Sequence changes in a minibinder against an Actinomycetes multi-ubiquitin domain-containing protein

The target is a multi-ubiquitin domain-containing protein from Actinomycetes.

Target sequence, possibly a single domain of the protein: MTAVSQELSKKKKDKEYKVVINGTETFLEHDRITYEELGELAFPGHDPAAMFTVTYRHADPSHGGKASGTLVAGESVKVKKKGTEFHVRLTTRS

Starting binder sequence: SEEEENLRELEALLASMSESEKRATRAVAERRLARLISEGADAESIMAYQASIYYLSGNAAAAKMLLLYIDPEDVLNVVKYIYENQ

The predicted pose of the binder on its target:
Amino acid sequence: MTAVSQELSKKKKDKEYKVVINGTETFLEHDRITYEELGELAFPGHDPAAMFTVTYRHADPSHGGKASGTLVAGESVKVKKKGTEFHVRLTTRS
Amino acid sequence: SEEEENLRELEALLASMSESEKRATRAVAERRLARLISEGADAESIMAYQASIYYLSGNAAAAKMLLLYIDPEDVLNVVKYIYENQ
């Protein structure tokens, strides 16, 4: 195994789940992510009263969850090892 | 490819299951599918469970038609999770 292949394999083992949040790749150590975590990752240091619109695609439906949908406060979603995508926006009046 | 590897793993899992195990796994998958439909779940979720049910019923041909639209990983995860938690 080449040094580059070894490094990629090591990175994959340490951060098992690759997701995309607002177009940016993010690696998770667990197969679940919450609405609150997504808000913090997308908008670090946001107002504590901030509200988000969170949508997702290609999530893992294996626990009876959904592969795509909208995530609201207090909810979480199971992600795949790769391919799960999130869009997170601050809720606005318009 | 990863899709081919996932499909081979799914087929190996199915081949290792007894008919009784397949029947029990199918029953759980059917109940979960019914709930997903009643909740208005997305087509990708519904197809993942439907393909799983087809495989568990011995209808690989129907399942493979659904694999034109969904990732084999989803079907493997559904079957594997239900089977391992019995």

All structures and outcomes described here are computed predictions, and none has been tested by experiment.

The first design, S45W+E73V, is far less likely to bind than the starting binder, by the model. Ser45, in binder helix 3, originally hydrogen bonds to the backbone of target Ala67, and Glu73, in helix 5, rests against target Lys80. The variant cannot be placed reliably on the target. Tryptophan may crowd the target loop, and valine removes a negative charge beside a lysine, so either change could be responsible.

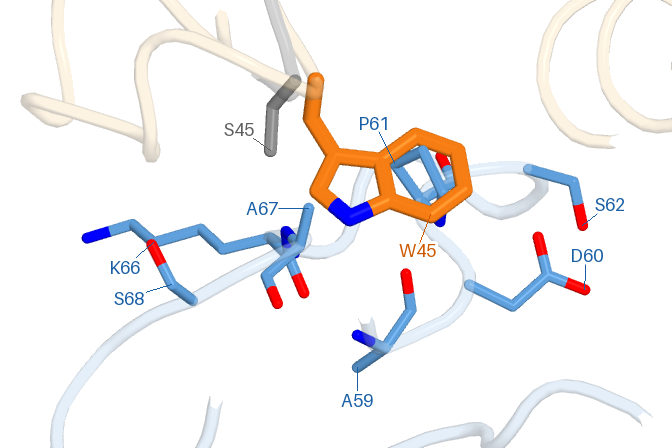
S45W, overlaid on the earlier pose near target Pro61, Lys66 and Ala67, with the old side chain gray, the new one orange and target residues blue. In every panel, a dashed line is a polar contact in that particular model; a bond that most other predictions lack is treated as absent in the text.

E44L+S45V also ranks far below the start. These helix 3 changes remove the groups through which binder Glu44 hydrogen bonds to target His58 and Ser45 to the backbone of target Ala67. No dependable pose emerges, plausibly because hydrocarbon side chains cannot satisfy either polar partner.

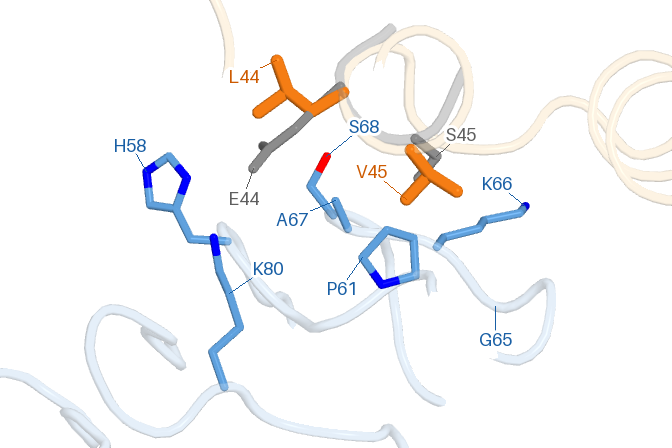
E44L+S45V, overlaid on the earlier pose near target His58, Ala67 and Ser68.

With L7E+R35A, predicted binding is much stronger, and this becomes the best design so far, with both changes carried forward. Neither position 7 in binder helix 1 nor position 35 in helix 2 holds a lasting contact with the target, before or after. Binder Arg32 even loses its hydrogen bond to the backbone of target Ser62, so the contacts do not explain the gain. A more negative binder may suit this lysine-rich site.

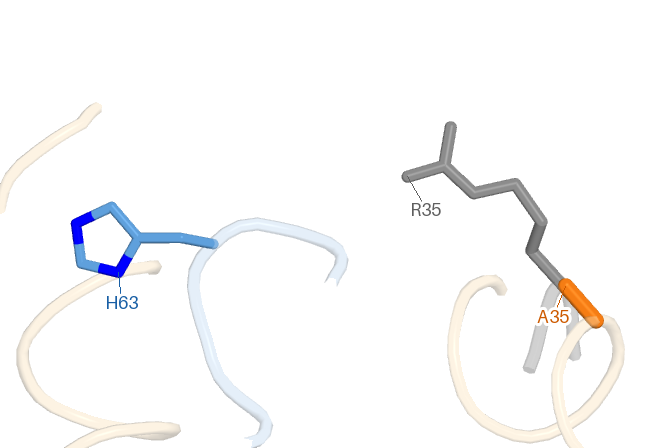
R35A, shown with target His63.

Adding L36I+Y81W lowers the rank. In binder helix 5, Tyr81 lies against target His63, whereas Trp81 covers both Ser62 and His63 and hydrogen bonds to the histidine. In helix 2, Leu36 grazes target Gly65 and Lys66, a contact that Ile36 does not maintain. The beta-branched isoleucine may disturb its helix enough to outweigh the added contacts, although the two effects are not separated.

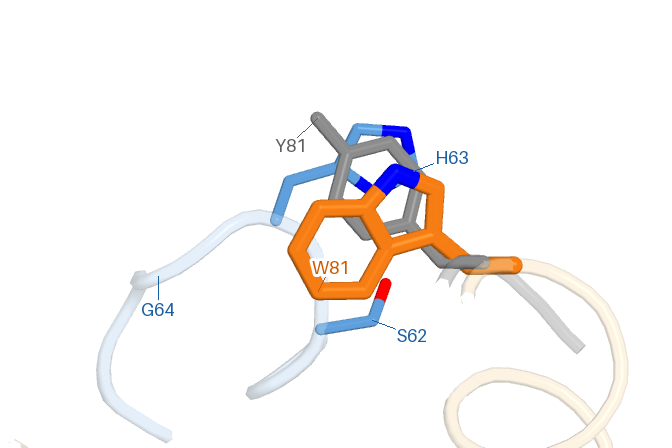
Y81W beside target Ser62, His63 and Gly64.

I53T+D71E leaves predicted binding about the same and is not kept. Position 53 in helix 3 has no persistent target contact in either form. The binder's loop residue Asp71 forms a salt bridge with target Lys80, which the longer Glu71 only brushes. Binder Glu44 gains a bridge to that lysine and Glu73 a hydrogen bond to the backbone of target Lys81, while binder Asp74 leaves target Pro61. Nearby acidic residues seem able to compensate for one another.

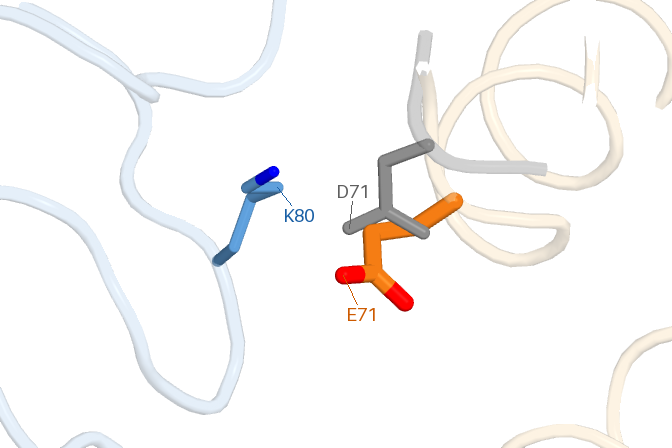
D71E beside target Lys80.

The modelled interface deteriorates sharply with A41E+Y49M, leaving no reliable pose. Ala41, in a binder loop, makes only glancing contact with target Lys66, but Tyr49 in helix 3 sits against target Pro61 and hydrogen bonds to its backbone. Aromatic rings pair well with proline, and methionine offers neither ring nor hydroxyl. That loss is a plausible cause, though Glu41 may contribute.

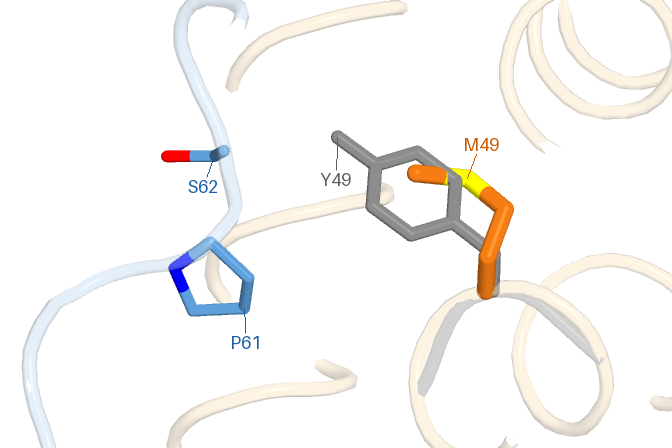
Y49M, overlaid on the earlier pose near target Pro61 and Ser62.

E73Y+Y81A ranks far worse than the best design so far. Both changes affect helix 5, where Glu73 meets target Lys80 and Tyr81 meets target His63. The variant's position on the target is uncertain, perhaps because it gives up both a complementary charge and a broad aromatic surface.

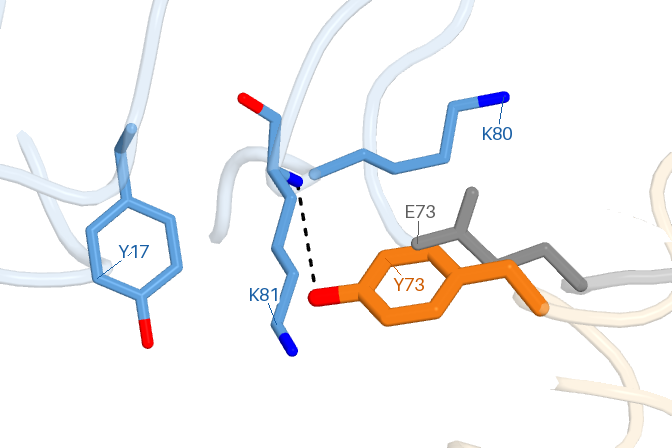
E73Y with target Tyr17, Lys80 and Lys81.

Predicted binding is weaker for E2D+A35K. Asp2 in binder helix 1 preserves the salt bridge that Glu2 makes with target Lys82, and Lys35, like the alanine, has no stable partner on the target. The contacts leave the decline unexplained.

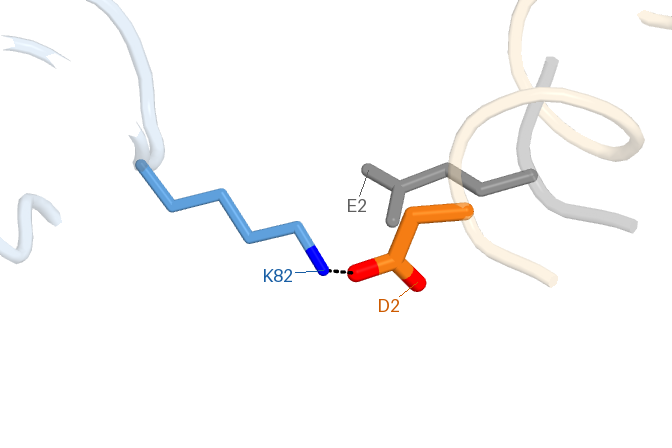
E2D beside target Lys82.

D74P+Y81F makes the design much less likely to bind, by the model. Binder Asp74 normally touches target Pro61 and forms a salt bridge with target Lys80. Proline removes that charge and may distort helix 5, while phenylalanine keeps the ring that faces target His63 and drops only the hydroxyl. Proline is the more drastic change, but there is no trustworthy pose or single change to confirm it as the cause.

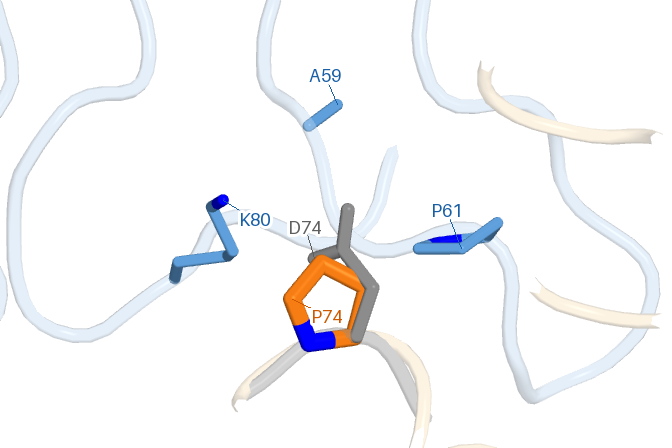
D74P, overlaid on the earlier pose near target Ala59, Pro61 and Lys80.

S45Q+A48T ranks about level with the best design so far and is not adopted. Gln45 retains the hydrogen bond to the backbone of target Ala67, adds others to the backbones of Pro61 and Gly65, and lies along Pro61, Lys66 and Ala67. Nearby in helix 3, Thr48 loses the alanine's faint contact with target Pro61. Binder Arg32, Glu39 and Asp42 gain hydrogen bonds, but Asp42 and Glu44 lose packing, and Asp71 loses its bridge to target Lys80. Position 45 thus appears to accept a longer, flexible polar side chain, with gains and losses roughly cancelling.

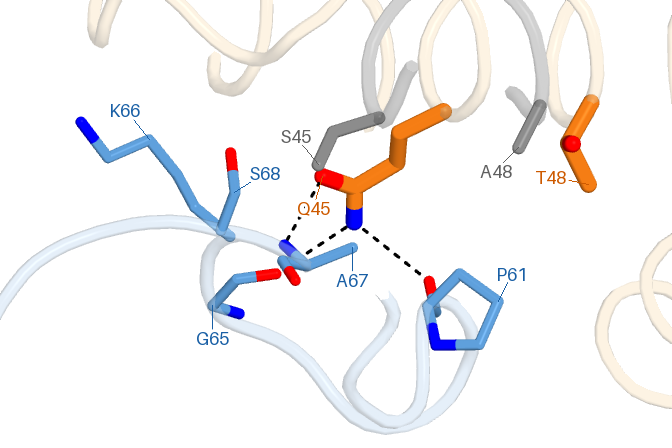
S45Q+A48T with target Pro61, Gly65, Lys66 and Ala67.

For E44S+Y81A, predicted binding is far weaker. Serine is probably too short to reproduce the hydrogen bond from binder Glu44 to target His58 or its packing against target Ala67, and alanine cannot cover target His63 as Tyr81 does. With both side chains shortened, the model finds no convincing arrangement of the complex.

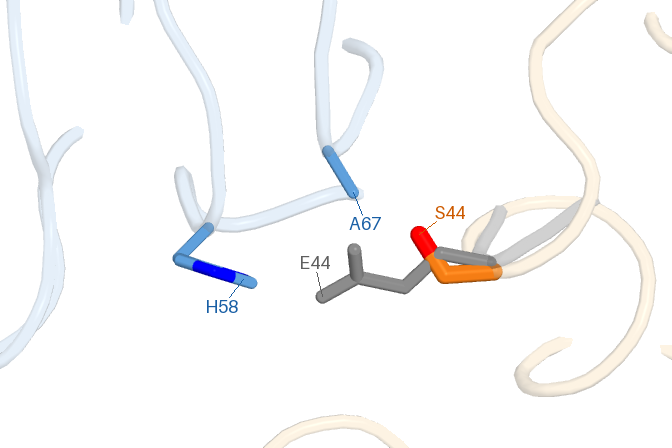
E44S, overlaid on the earlier pose near target His58 and Ala67.

Y49F+E73I likewise ranks much lower, without a well-defined pose. Phe49 keeps a ring but lacks the hydroxyl for bonding to the backbone of target Pro61, and Ile73 replaces the acid beside target Lys80 with a branched hydrocarbon. The result suggests that at least one of these polar groups matters.

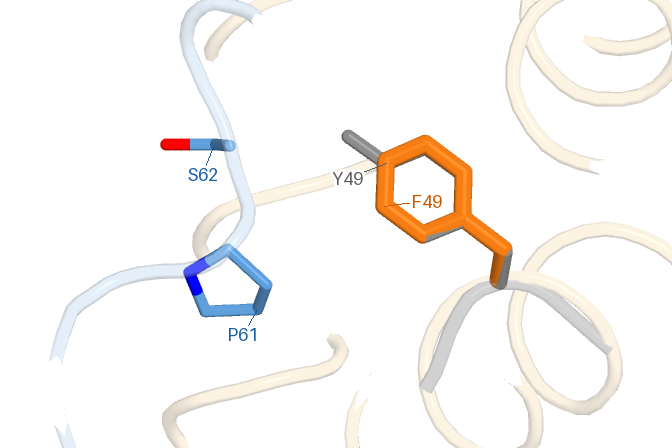
Y49F, overlaid on the earlier pose near target Pro61 and Ser62.

The modelled interface deteriorates greatly with S45V+E73S, and the binder's placement is again doubtful. Val45 has no hydroxyl to offer the backbone of target Ala67. Ser73 remains polar but lacks the length and charge that suit glutamate to target Lys80. Either loss could account for the drop.

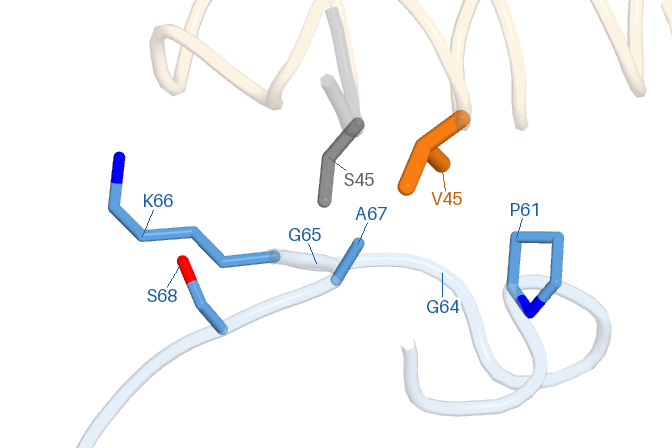
S45V with target Pro61 and the stretch from Gly64 to Ser68.

E7L+Y81D ranks worse than the best design so far. Binder Asp81 contacts target Ser62 and His63, hydrogen bonding to both the backbone and side chain of the histidine. Binder Glu44 also gains a salt bridge to target Lys80, and Glu73 a bond to the backbone of target Lys81. The restored Leu7 still has no consistent target contact. Losing either Glu7 or the aromatic ring may cost more than the new polar contacts return.

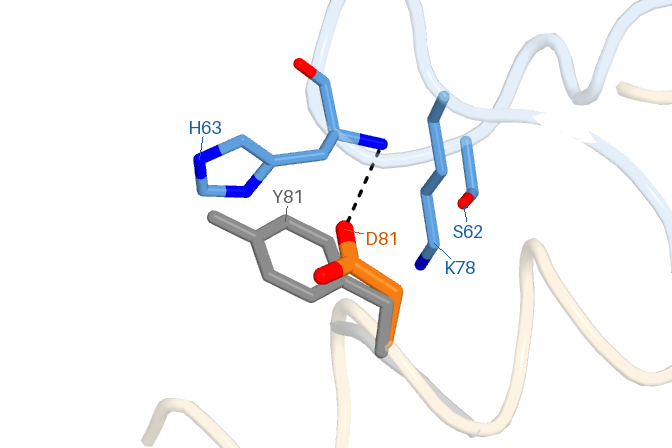
Y81D near target Ser62, His63 and Lys78, with the old binder overlaid on the new pose.

By the model, A41E+E44N is far less likely to bind. Asn44 is shorter than the glutamate that reaches target His58 and carries no charge. Glu41 might be expected to attract target Lys66, which the alanine skims, yet no credible pose results. Both designs containing A41E also alter a hydrogen-bonding residue, so its own effect is unclear.

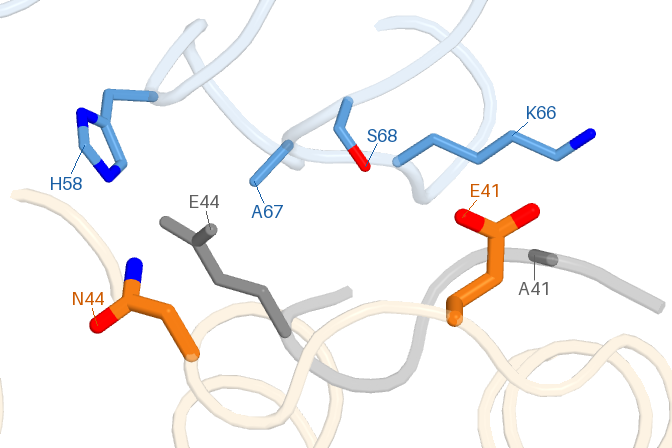
A41E+E44N with target His58, Lys66, Ala67 and Ser68.

D42Y+D74N weakens predicted binding severely. Asp42, in the binder loop before helix 3, nestles against target Ser68, where tyrosine may be too bulky. Asn74 has nearly the shape of aspartate but cannot form its salt bridge with target Lys80. The variant's pose is too uncertain to distinguish crowding from loss of charge.

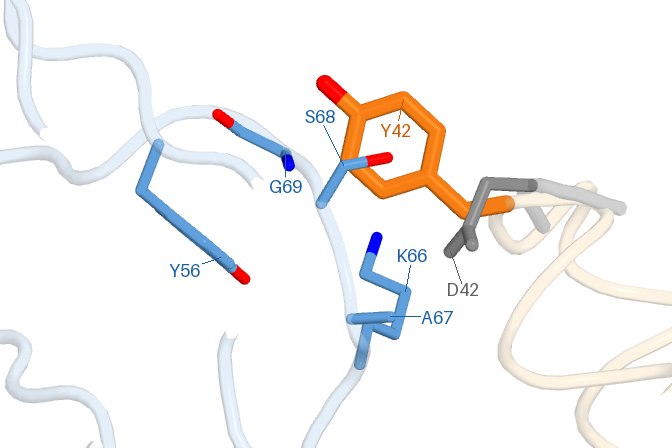
D42Y, overlaid on the earlier pose near target Tyr56, Ala67, Ser68 and Gly69.

A35K+Y81W ranks higher and becomes the best design so far, so both changes are carried forward. Binder Trp81 spans target Ser62 and His63, where tyrosine meets only His63, and binder Val78 gains packing against target Pro61. Lys35 makes no sustained contact. The larger ring is a plausible source of the gain, but each change also appears in a lower-ranking design, alongside E2D or L36I, and neither is tested alone.

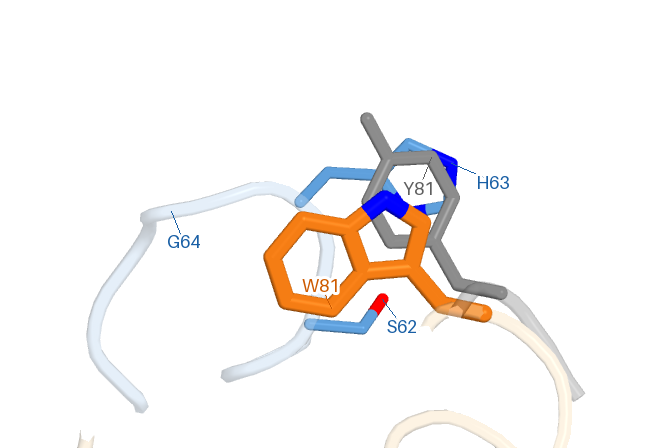
Y81W with target Ser62, His63 and Gly64.

Against this background, E2W+W81S ranks far lower. Binder Trp2 lies against target Lys81 and Lys82 but forfeits the salt bridge from Glu2 to Lys82. Binder Ser81 still touches target His63 but no longer Ser62. Binder Arg32 also loses its packing against target Gly64 and its hydrogen bonds to the backbones of Gly64 and Gly65. The new packing apparently cannot offset these losses.

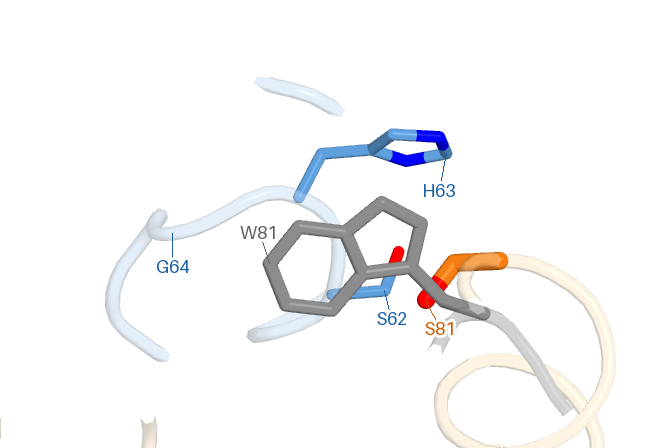
W81S with target Ser62, His63 and Gly64.

Predicted binding is essentially unchanged by A41L+D71E, and neither loop change is retained. The light contact at binder position 41 shifts from target Lys66 to Ser68, and Glu71 again trades the salt bridge with target Lys80 for a marginal touch. Binder Glu39 gains a bridge to target Lys66, and Asp42 gains hydrogen bonds to target Ser68 and the Ala67 backbone. These may balance the lost bridge and the reduced packing of binder Glu2 and Val78.

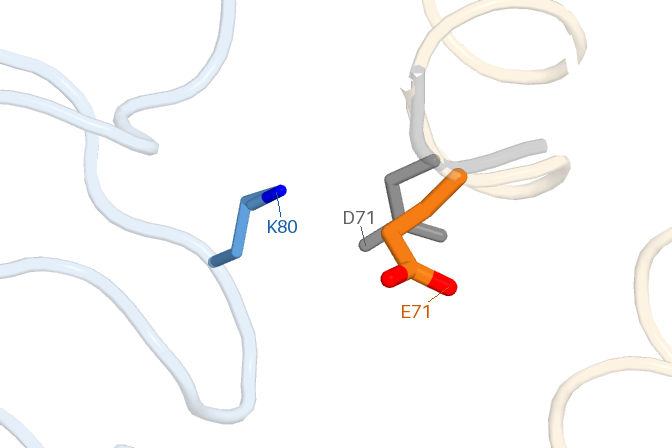
D71E with target Lys80.

The best design overall comes from L7E+R35A followed by A35K+Y81W. It differs from the start by L7E+R35K+Y81W, ranks far better, and has a confidently predicted interface.

Final binder sequence: SEEEENERELEALLASMSESEKRATRAVAERRLAKLISEGADAESIMAYQASIYYLSGNAAAAKMLLLYIDPEDVLNVVKWIYENQ

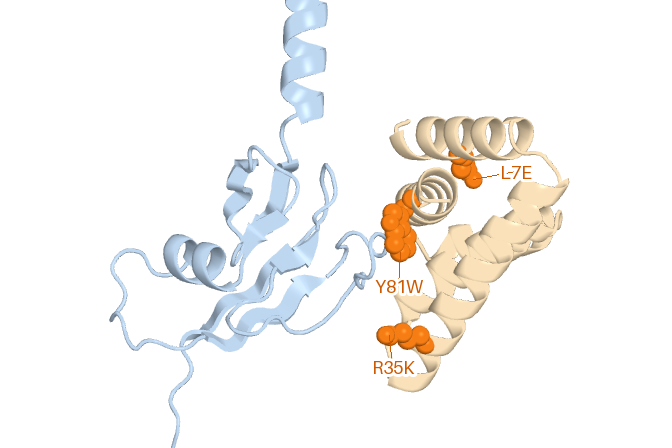
The final complex, with the target pale blue, the binder pale orange and side chains that differ from the start as orange spheres.

The predictions favor a binder that meets the target loop from His58 to Ser68 with hydrogen-bonding side chains and aromatic rings. Binder Arg32, Asp42 and Ser45 bond to the loop's backbone, Glu44 to target His58 and Ser68, and Asn77 to target Asp60. Position 45 accommodates serine or glutamine. Tyr49 offers both ring and hydroxyl to target Pro61, Val78 adds hydrophobic packing there, and position 81 does best as tryptophan over target Ser62 and His63, at least alongside Lys35. The target's lysine-rich loop favors acids, with binder Asp71, Glu73 and Asp74 around target Lys80 and Glu2 at target Lys82.

The predictions disfavor designs with hydrophobic replacements at binder positions 44, 45 or 73, loss of the acid at 2, 42, 44, 73 or 74, loss of the Tyr49 hydroxyl, or a small residue at 81, although each of these lessons rests on paired changes. Extra hydrogen bonds do not by themselves ensure a higher rank, and positions without lasting target contacts, such as 7 and 35, can together have a large effect on predicted binding.